# Design review: a nanobody against the toxin RelE

The nanobody covered a mostly helical face of the addiction module toxin RelE from Acidobacteriota. Exposed phenylalanine and tryptophan rings formed a hydrophobic patch there, bordered by amide side chains and acidic residues. All structures and outcomes here were computed from modelled interfaces, and none was measured.

Target sequence: MVAVVSDQAERRKNATDVWEGDSREILQAFPDDVKQNLGFQLWQLQQGEKPGDHRPLPSIGTGVFELRDQDERAWYRVVYLSRINNVIYVLHCFEKKGREMSRRDFETVRRRLKTIKSRLAEEKKHEKRA

Starting nanobody: EVQLVESGGGLVQPGRSLTLSCAASGFTISRNVLGWYRQAPGKQRELVAAIAKKGTTYADSVKGRFTISRDNAKNSIYLQMNSLRPEDTALYYCALIEFVVSGGGLPPYTYWGQGTQVTVSS

The predicted pose of the binder on its target:
């Protein structure tokens, strides 16, 4: 038998989060209800599920998505990359002030994504030499 | 004082159904995340289902058979368990799930009840 049962057991192991820059600190500072709702969505992602309120961000890159919530004061976003070695990279968290992502937030996400891609490419080179 | 009281467990034959109930007191469930966990003898406690303000999640082993639901007016959650199997035999716990966003782990939870036994046997 293909190790399907073994692979499924390993795939059911929760993915780990890696928090880029100040993204964790920003999320922890969101209002409590927002943290619970976004926390639940992150927990779904870690279990290999798709939260109902996620959206792809193809203008930034393949595999980049955002989680969404709102309250009476603001709209909240968590941008992540979920592709590699069962790891979720939380790229940026922010409070939207307008209808669209601000230029500052957009550039932060793009910069952090570029850094992650460079880091992973360098790790792959070292694995080949080992 | 936060309390979670489970009920509805029992002995049933394979293929039958049960509904578990969890009455919450000391807090309002509508803004919180609650769930059902189970523990079979000699095994670790595992998540069965959870429900948030918006969305639900299920363990793979129960998808399509179990349904979690919430009644905010009764401050209660439920677990409808259909097509029960012997491997569903366990002590079932209601839990209040509080998220601290951190790397990798299960969310911490602060309060759970005594549990209700479900036994599925021929």
């Amino acid at each position: 038998m293909v190790a399907v049962v073994s692979d499924q057991a390993e795939r059911r192991k929760n993915a780990t989060d890696v928090w880029e820059g100040d993204s964790r600190e920003i999320l922890q500072a969101f209002p409590d209800d927002v943290k619970q709702n976004l926390g639940f969505q992150l927990w779904q992602l870690q279990q290999g599920e798709k939260p109902g309120d996620h959206r792809p961000l193809p203008s930034i890159g393949t595999g980049v998505f955002e989680l969404r919530d709102q309250d009476e004061r603001a709209w909240y976003r968590v941008v992540y990359l979920s592709r590699i070695n069962n790891v979720i990279y939380v790229l940026h968290c922010f409070e939207k002030k307008g209808r669209e992502m601000s230029r500052r937030d957009f550039e932060t996400v793009r910069r952090r994504l570029k850094t992650i891609k460079s880091r992973l490419a360098e790790e792959k080179k070292h694995e080949k030499r080992a | 004082e936060v309390q979670l009281v489970e009920s509805g467990g029992g002995l049933v034959q394979p293929g039958r159904s049960l509904t578990l109930s969890c009455a919450a007191s000391g807090f309002t469930i509508s803004r919180n995340v609650l769930g059902w966990y189970r523990q079979a003898p000699g095994k670790q406690r595992e998540l069965v289902a959870a429900i948030a303000k918006k969305g639900t999640t299920y363990a793979d082993s129960v998808k399509g058979r179990f349904t979690i639901s919430r009644d905010n007016a009764k401050n209660s959650i439920y677990l409808q368990m259909n097509s029960l199997r012997p491997e569903d035999t366990a002590l079932y716990y209601c839990a209040l799930i509080e998220f601290v966003v951190s790397g990798g782990g299960l969310p911490p939870y602060t309060y759970w009840g005594q549990g209700t036994q479900v036994t599925v046997s021929s």

Residues are numbered sequentially along each chain, not by an antibody scheme. At the start, the binder's Val33, Ala52 and Thr57 lay against target Phe40, while its Leu47, Ala50 and Ile97 met target Trp43. Binder Phe99, in CDR3, touched both rings. Each candidate was made from the running best, initially this starting design, and compared with it.

## CDR2 and the aromatic patch

The first candidate combined p.Ala50Leu, p.Ala52Phe, p.Gly55Trp and p.Thr56Ile in CDR2, and it was predicted to bind more weakly. Leu50 kept the contact with target Trp43, Phe52 spread from target Phe40 onto Gln36 and Asn37, and Trp55 settled against target Phe40 and Gly52. However, Ile56 lost the backbone hydrogen bond to target Gln44. The salt bridge from binder Lys54 to target Asp53 also disappeared, as did the contacts of binder Thr57 with target Phe40 and Glu49. The added bulk may have displaced more than it replaced.

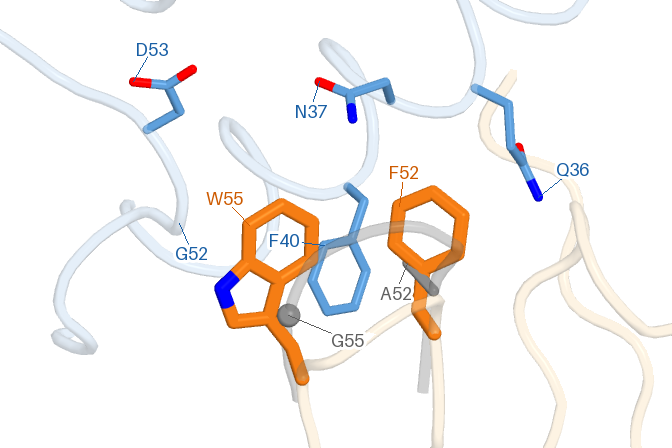
The substitutions p.Ala52Phe and p.Gly55Trp near target Gln36, Asn37, Phe40 and Gly52, with old side chains in gray, new ones in orange and target residues in blue. Here and below, any dashes link polar atoms that lie close in one sampled model; only those that persist from model to model count as bonds in the text.

With p.Ala50Leu, p.Ala52Tyr and p.Lys54Trp in CDR2 and p.Phe99Thr in CDR3, predicted affinity fell sharply. Leu50 moved from target Trp43 to join Tyr52 on target Phe40, and Trp54 traded a salt bridge for packing around target Asp53. Thr99 hydrogen-bonded to target Gln36 and the Phe40 backbone but no longer reached Trp43, which also lost binder Leu47. Uncovering that tryptophan was a plausible cost, though no single substitution could be blamed.

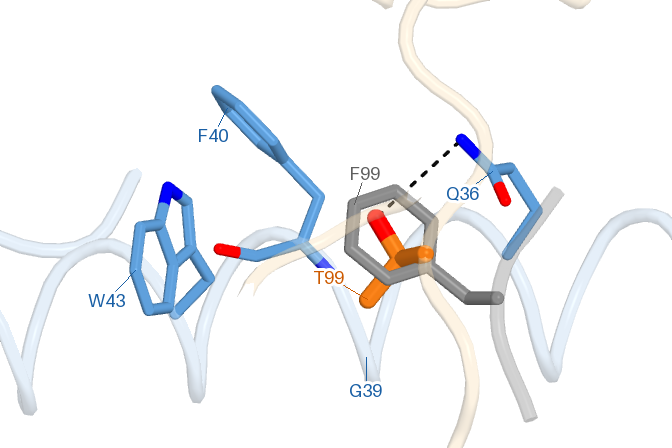
The substitution p.Phe99Thr beside target Gln36, Gly39, Phe40 and Trp43.

## The CDR3 tip

On its own, p.Gly105Val left the modelled interaction about the same. Glycine had made no lasting contact, and valine only grazed target Asp17 and Trp19, probably burying too little surface to matter. A salt bridge appeared between binder Lys53 and target Asp33, but the substitution was not carried forward.

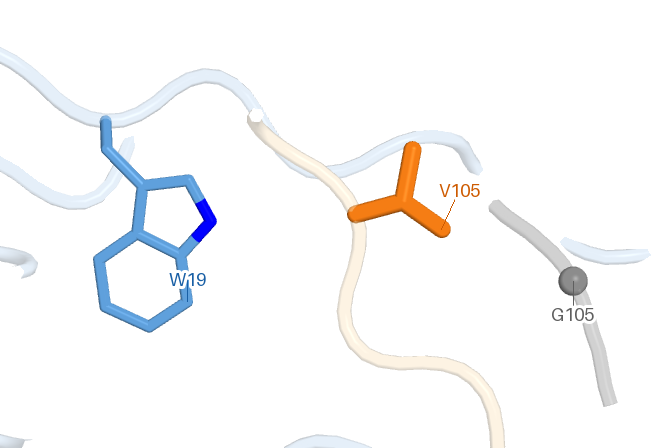
The substitution p.Gly105Val near target Trp19, with the old binder laid onto the new pose.

## The helix around target Phe40

A candidate carrying p.Arg31Tyr and p.Val33Phe in CDR1 with p.Thr56Met and p.Tyr58Trp in CDR2 ranked far worse. Tyr31 reached target Asp32, and Phe33 covered target Gln36, Gly39, Phe40 and Trp43, the residues that binder Phe99 had already engaged. The binder shifted, and its positions 56 and 99 lost their backbone hydrogen bonds, while Trp58 only brushed target Glu49, as tyrosine had. Two rings may have been competing for the same stretch of helix.

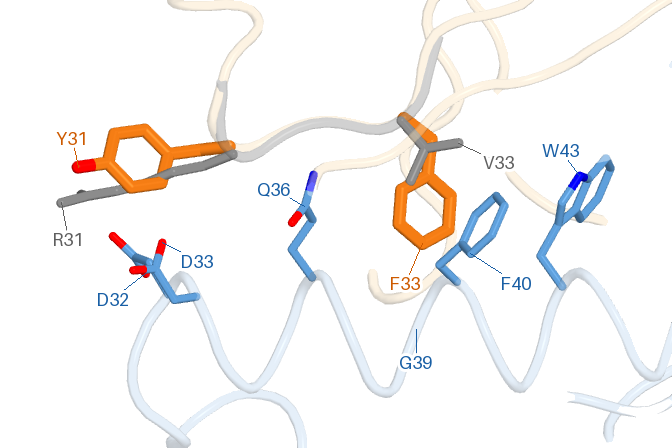
The substitutions p.Val33Phe and p.Arg31Tyr near target Asp32, Gln36, Phe40 and Trp43, with the old binder laid onto the new pose.

The single substitution p.Phe99Tyr was expected to hurt binding. Phenylalanine had rested on target Gln36, Gly39, Phe40 and Trp43 and made a backbone hydrogen bond to Gln36. With tyrosine, the binder moved and only the Gly39 contact remained at this position. The site apparently lacked either room or a polar partner for the added hydroxyl.

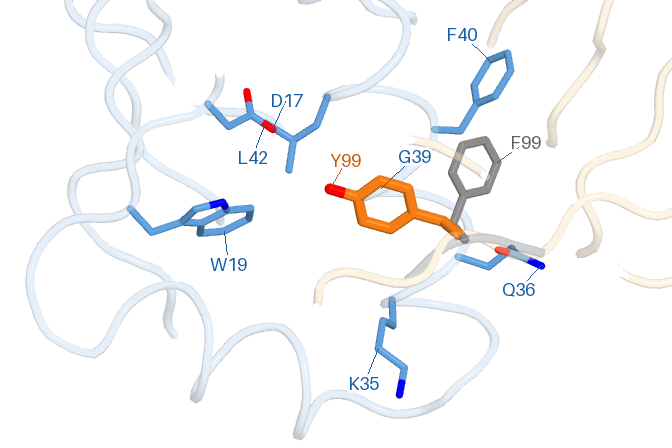
The substitution p.Phe99Tyr among target Lys35, Gln36, Gly39, Phe40 and Leu42.

Combining p.Thr56Ala and p.Thr57Val in CDR2 with p.Gly104Ala and p.Leu106Asp in CDR3 made the modelled interaction weaker. Ala56 lost the backbone hydrogen bond to target Gln44. Val57 lay against target Phe40 and Gln44 but had no hydroxyl to offer Glu49. Neither new CDR3 residue held a contact, so the lost CDR2 hydrogen bonds seemed the likelier cause.

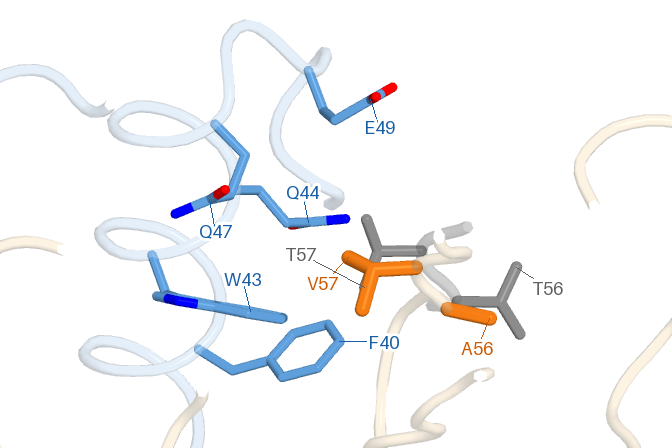
The substitutions p.Thr57Val and p.Thr56Ala near target Phe40, Gln44 and Glu49.

## The acidic rim

In CDR2, p.Lys54His left predicted affinity essentially unchanged. Histidine gave up the salt bridge to target Asp53, but it fitted against target Gln41, Gly52 and Asp53 and hydrogen-bonded to Asp69. The exchange appeared even, and lysine stayed in the running best.

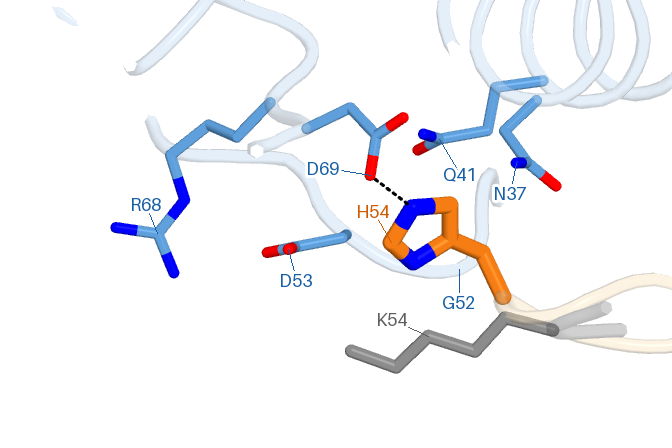
The substitution p.Lys54His beside target Gln41, Gly52, Asp53 and Asp69.

At the same position, p.Lys54Tyr ranked worse. Tyrosine also replaced the salt bridge with a hydrogen bond to target Asp69, and it touched target Asn37, Gly52 and Asp53. These contacts did not explain why it fared differently from histidine, although its larger ring may have suited this polar site less well.

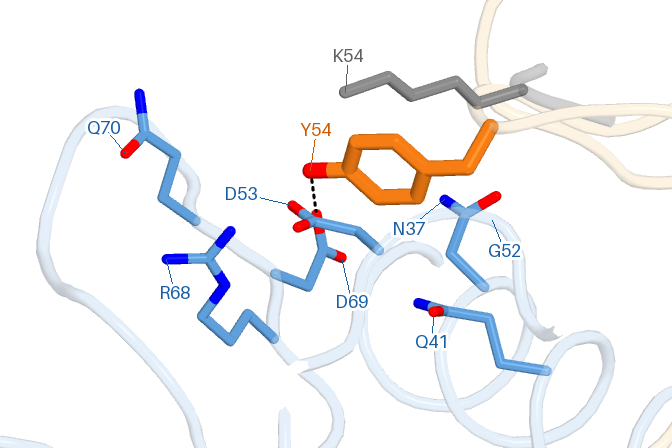
The substitution p.Lys54Tyr beside target Asn37, Gly52, Asp53 and Asp69.

The candidate with p.Glu98Arg in CDR3 was predicted to bind more tightly. Glutamate had scarcely reached target Gln36, whereas arginine lay along it and formed a salt bridge with target Asp32. Binder Lys54 also gained a backbone hydrogen bond to target Asn37 and packing against Asp53. Reversing the charge probably gave this acidic edge a complementary partner. The candidate became the running best, and Arg98 was carried forward.

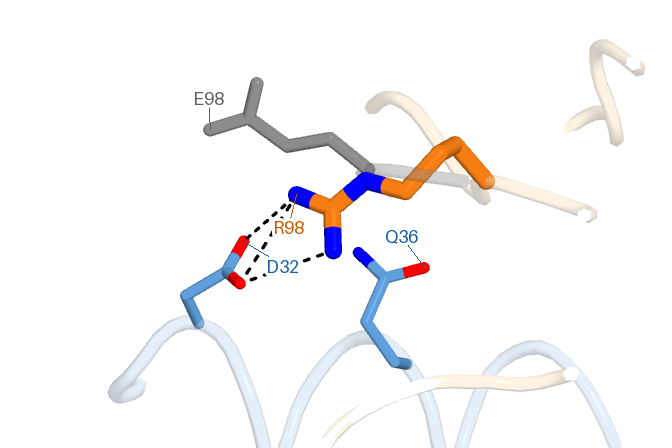
The substitution p.Glu98Arg beside target Asp32 and Gln36.

## CDR3 and its neighbouring loops across the helical face

Together, p.Arg31Asp in CDR1, p.Lys53Gly in CDR2, and p.Phe99Ile and p.Ser102Pro in CDR3 made the modelled interaction much weaker. Asp31 lost arginine's contact with target Asp33, Gly53 lost the salt bridge to target Asp69, and Ile99 fell short of target Trp43. Pro102 exchanged a backbone hydrogen bond to target Arg24 for one to Gln28, and the shifted binder lost the link from its Lys54 to target Asp53. Removing positive charge beside acidic residues and removing the central ring could both have contributed.

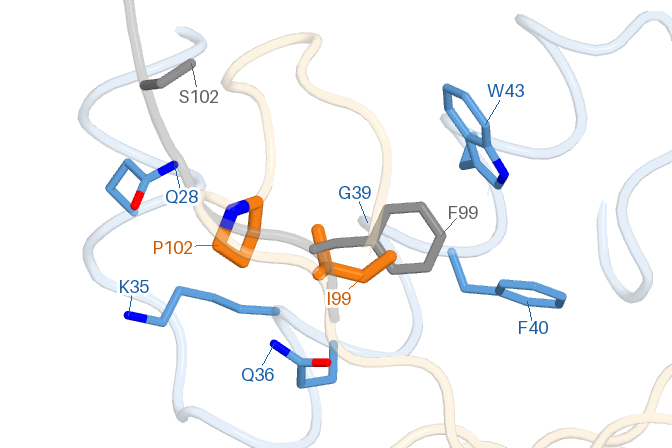
The substitutions p.Phe99Ile and p.Ser102Pro near target Gln28, Lys35, Phe40 and Trp43.

A candidate joining p.Thr57Ser in CDR2 to p.Val101Ile, p.Gly104Arg and p.Gly105Val in CDR3 ranked about level with the running best. Ser57 kept the hydrogen bond to target Glu49 and added contact with Trp43. In a shifted pose, Ile101 met target Trp19, Leu27 and Gln28, where valine had met Arg24 and Gln28. Both glycines had only skimmed the surface, but Arg104 bonded to the backbone of target Ala15 and Val105 engaged target Gly39, Leu42 and Gln46. Losses elsewhere, including the bonds from binder Lys54 to target Asn37 and Asp69, may have offset these gains. The candidate was not kept.

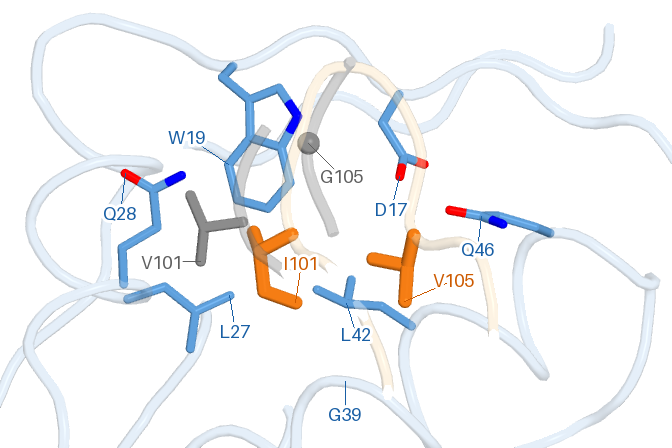
The substitutions p.Val101Ile and p.Gly105Val near target Trp19, Leu27, Gln28, Leu42 and Gln46.

Predicted affinity fell steeply with p.Gly55Leu and p.Ala59Pro in CDR2 plus p.Leu106Lys and p.Pro107Glu in CDR3. Leu55 gained packing against target Phe40, Gln41 and Gly52, but the binder moved and its Lys54 lost target Asp53, as had happened in the Trp55 candidate. Leu106, which in the running best lay on target Leu27 and Gly39, became a lysine with no lasting contact. Positions 59 and 107 stayed off the target, although adding or removing proline could have reshaped either loop.

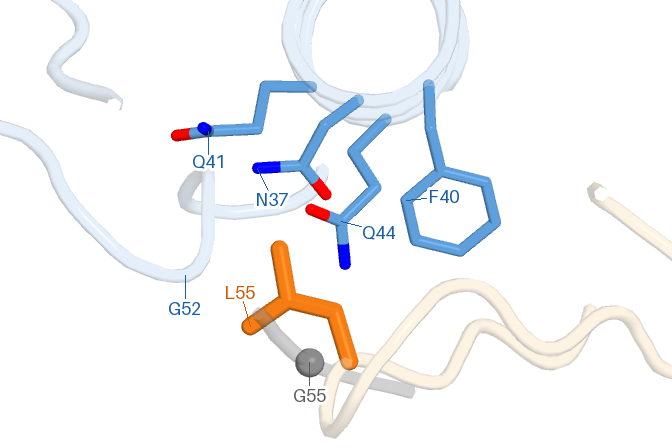
The substitution p.Gly55Leu beside target Phe40, Gln41 and Gly52.

Tested alone, p.Phe99Ile was predicted to weaken binding. Isoleucine kept the backbone hydrogen bond to target Gln36 and still touched Gly39 and Phe40, but it lost the packing against Gln36 and Trp43, and the pose changed. Hydrophobicity alone seemed insufficient, probably because a branched side chain could not span the surface as the flat ring had.

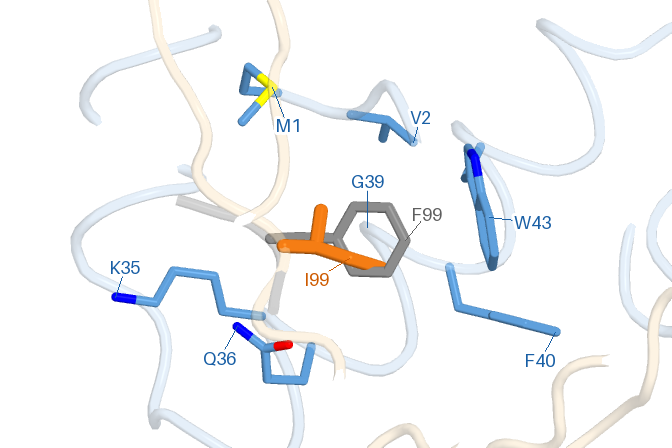
The substitution p.Phe99Ile beside target Gln36, Gly39, Phe40 and Trp43.

When p.Lys53Arg and p.Thr57Ser in CDR2 accompanied p.Val101Ile and p.Gly105Val in CDR3, predicted affinity rose. Arg53 kept lysine's salt bridge to target Asp69 and added one to Asp33, along with a backbone hydrogen bond to Asn37. As the binder shifted, its Arg31 paired with target Glu72. Ser57 and Ile101 repeated their earlier contacts, and Val105 lay on target Gly39, Leu42 and Trp43 with a backbone hydrogen bond to Gln46. The earlier candidate sharing these three substitutions had shown no gain with Lys53 and Arg104, so the difference could have come from adding Arg53, keeping Gly104, or both. All four substitutions entered the running best.

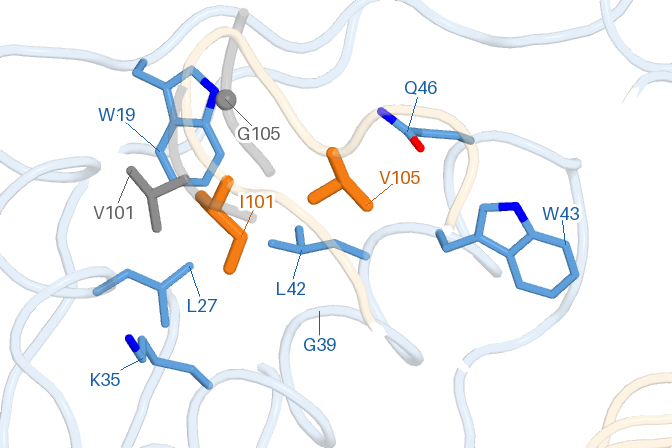
The substitutions p.Val101Ile and p.Gly105Val near target Trp19, Leu27, Leu42, Trp43 and Gln46.

## The base of CDR3

The substitution p.Tyr111Phe made no appreciable difference to predicted binding. Neither ring stayed in contact with the target, so the hydroxyl probably had no role at the interface. Tyr111 was retained.

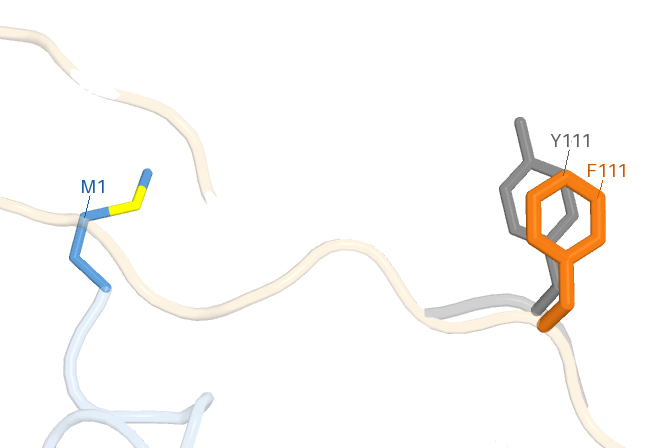
The substitution p.Tyr111Phe shown with target Met1.

## The whole interface

The best design overall carried p.Lys53Arg, p.Thr57Ser, p.Glu98Arg, p.Val101Ile and p.Gly105Val. It ranked far better than the start, and its interface was predicted with confidence.

Final nanobody: EVQLVESGGGLVQPGRSLTLSCAASGFTISRNVLGWYRQAPGKQRELVAAIARKGTSYADSVKGRFTISRDNAKNSIYLQMNSLRPEDTALYYCALIRFVISGGVLPPYTYWGQGTQVTVSS

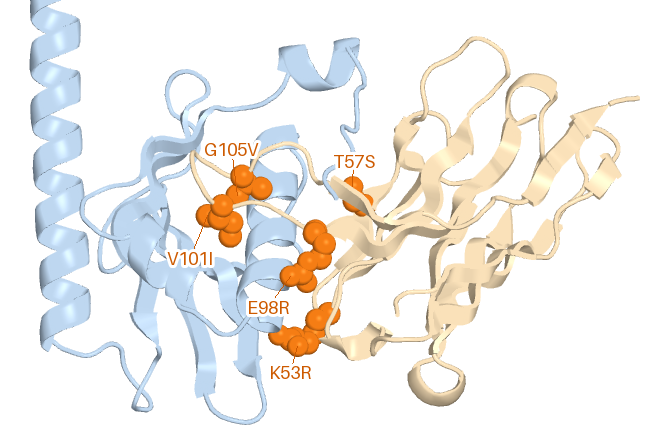
The final complex, with the target in pale blue, the binder in pale orange and side chains that differ from the start as orange spheres.

The predictions favored a binder that covered target Phe40 and Trp43 with phenylalanine at position 99, supported by Leu47 and modest side chains at 33, 50 and 52. Around that core, they favored positive charge facing the acidic rim. Binder Arg98 against target Asp32 was the only gain isolated by a single substitution, while binder Arg31, Arg53 and Lys54 together paired with target Asp33, Asp53, Asp69 and Glu72. The best design also kept Thr56 bonded to target Gln44 and a small hydroxyl side chain at 57 for target Glu49. Its Ile101 and Val105 extended the hydrophobic contact to target Trp19, Leu27 and Leu42, though neither was shown to help alone.

The predictions disfavored tyrosine or isoleucine at binder position 99 and tyrosine at 54. With less certainty, because those substitutions came in groups, they also disfavored bulky residues at 33, 50, 52 and 55, replacing Thr56, placing a charge at 106, and removing positive charge from 31 and 53.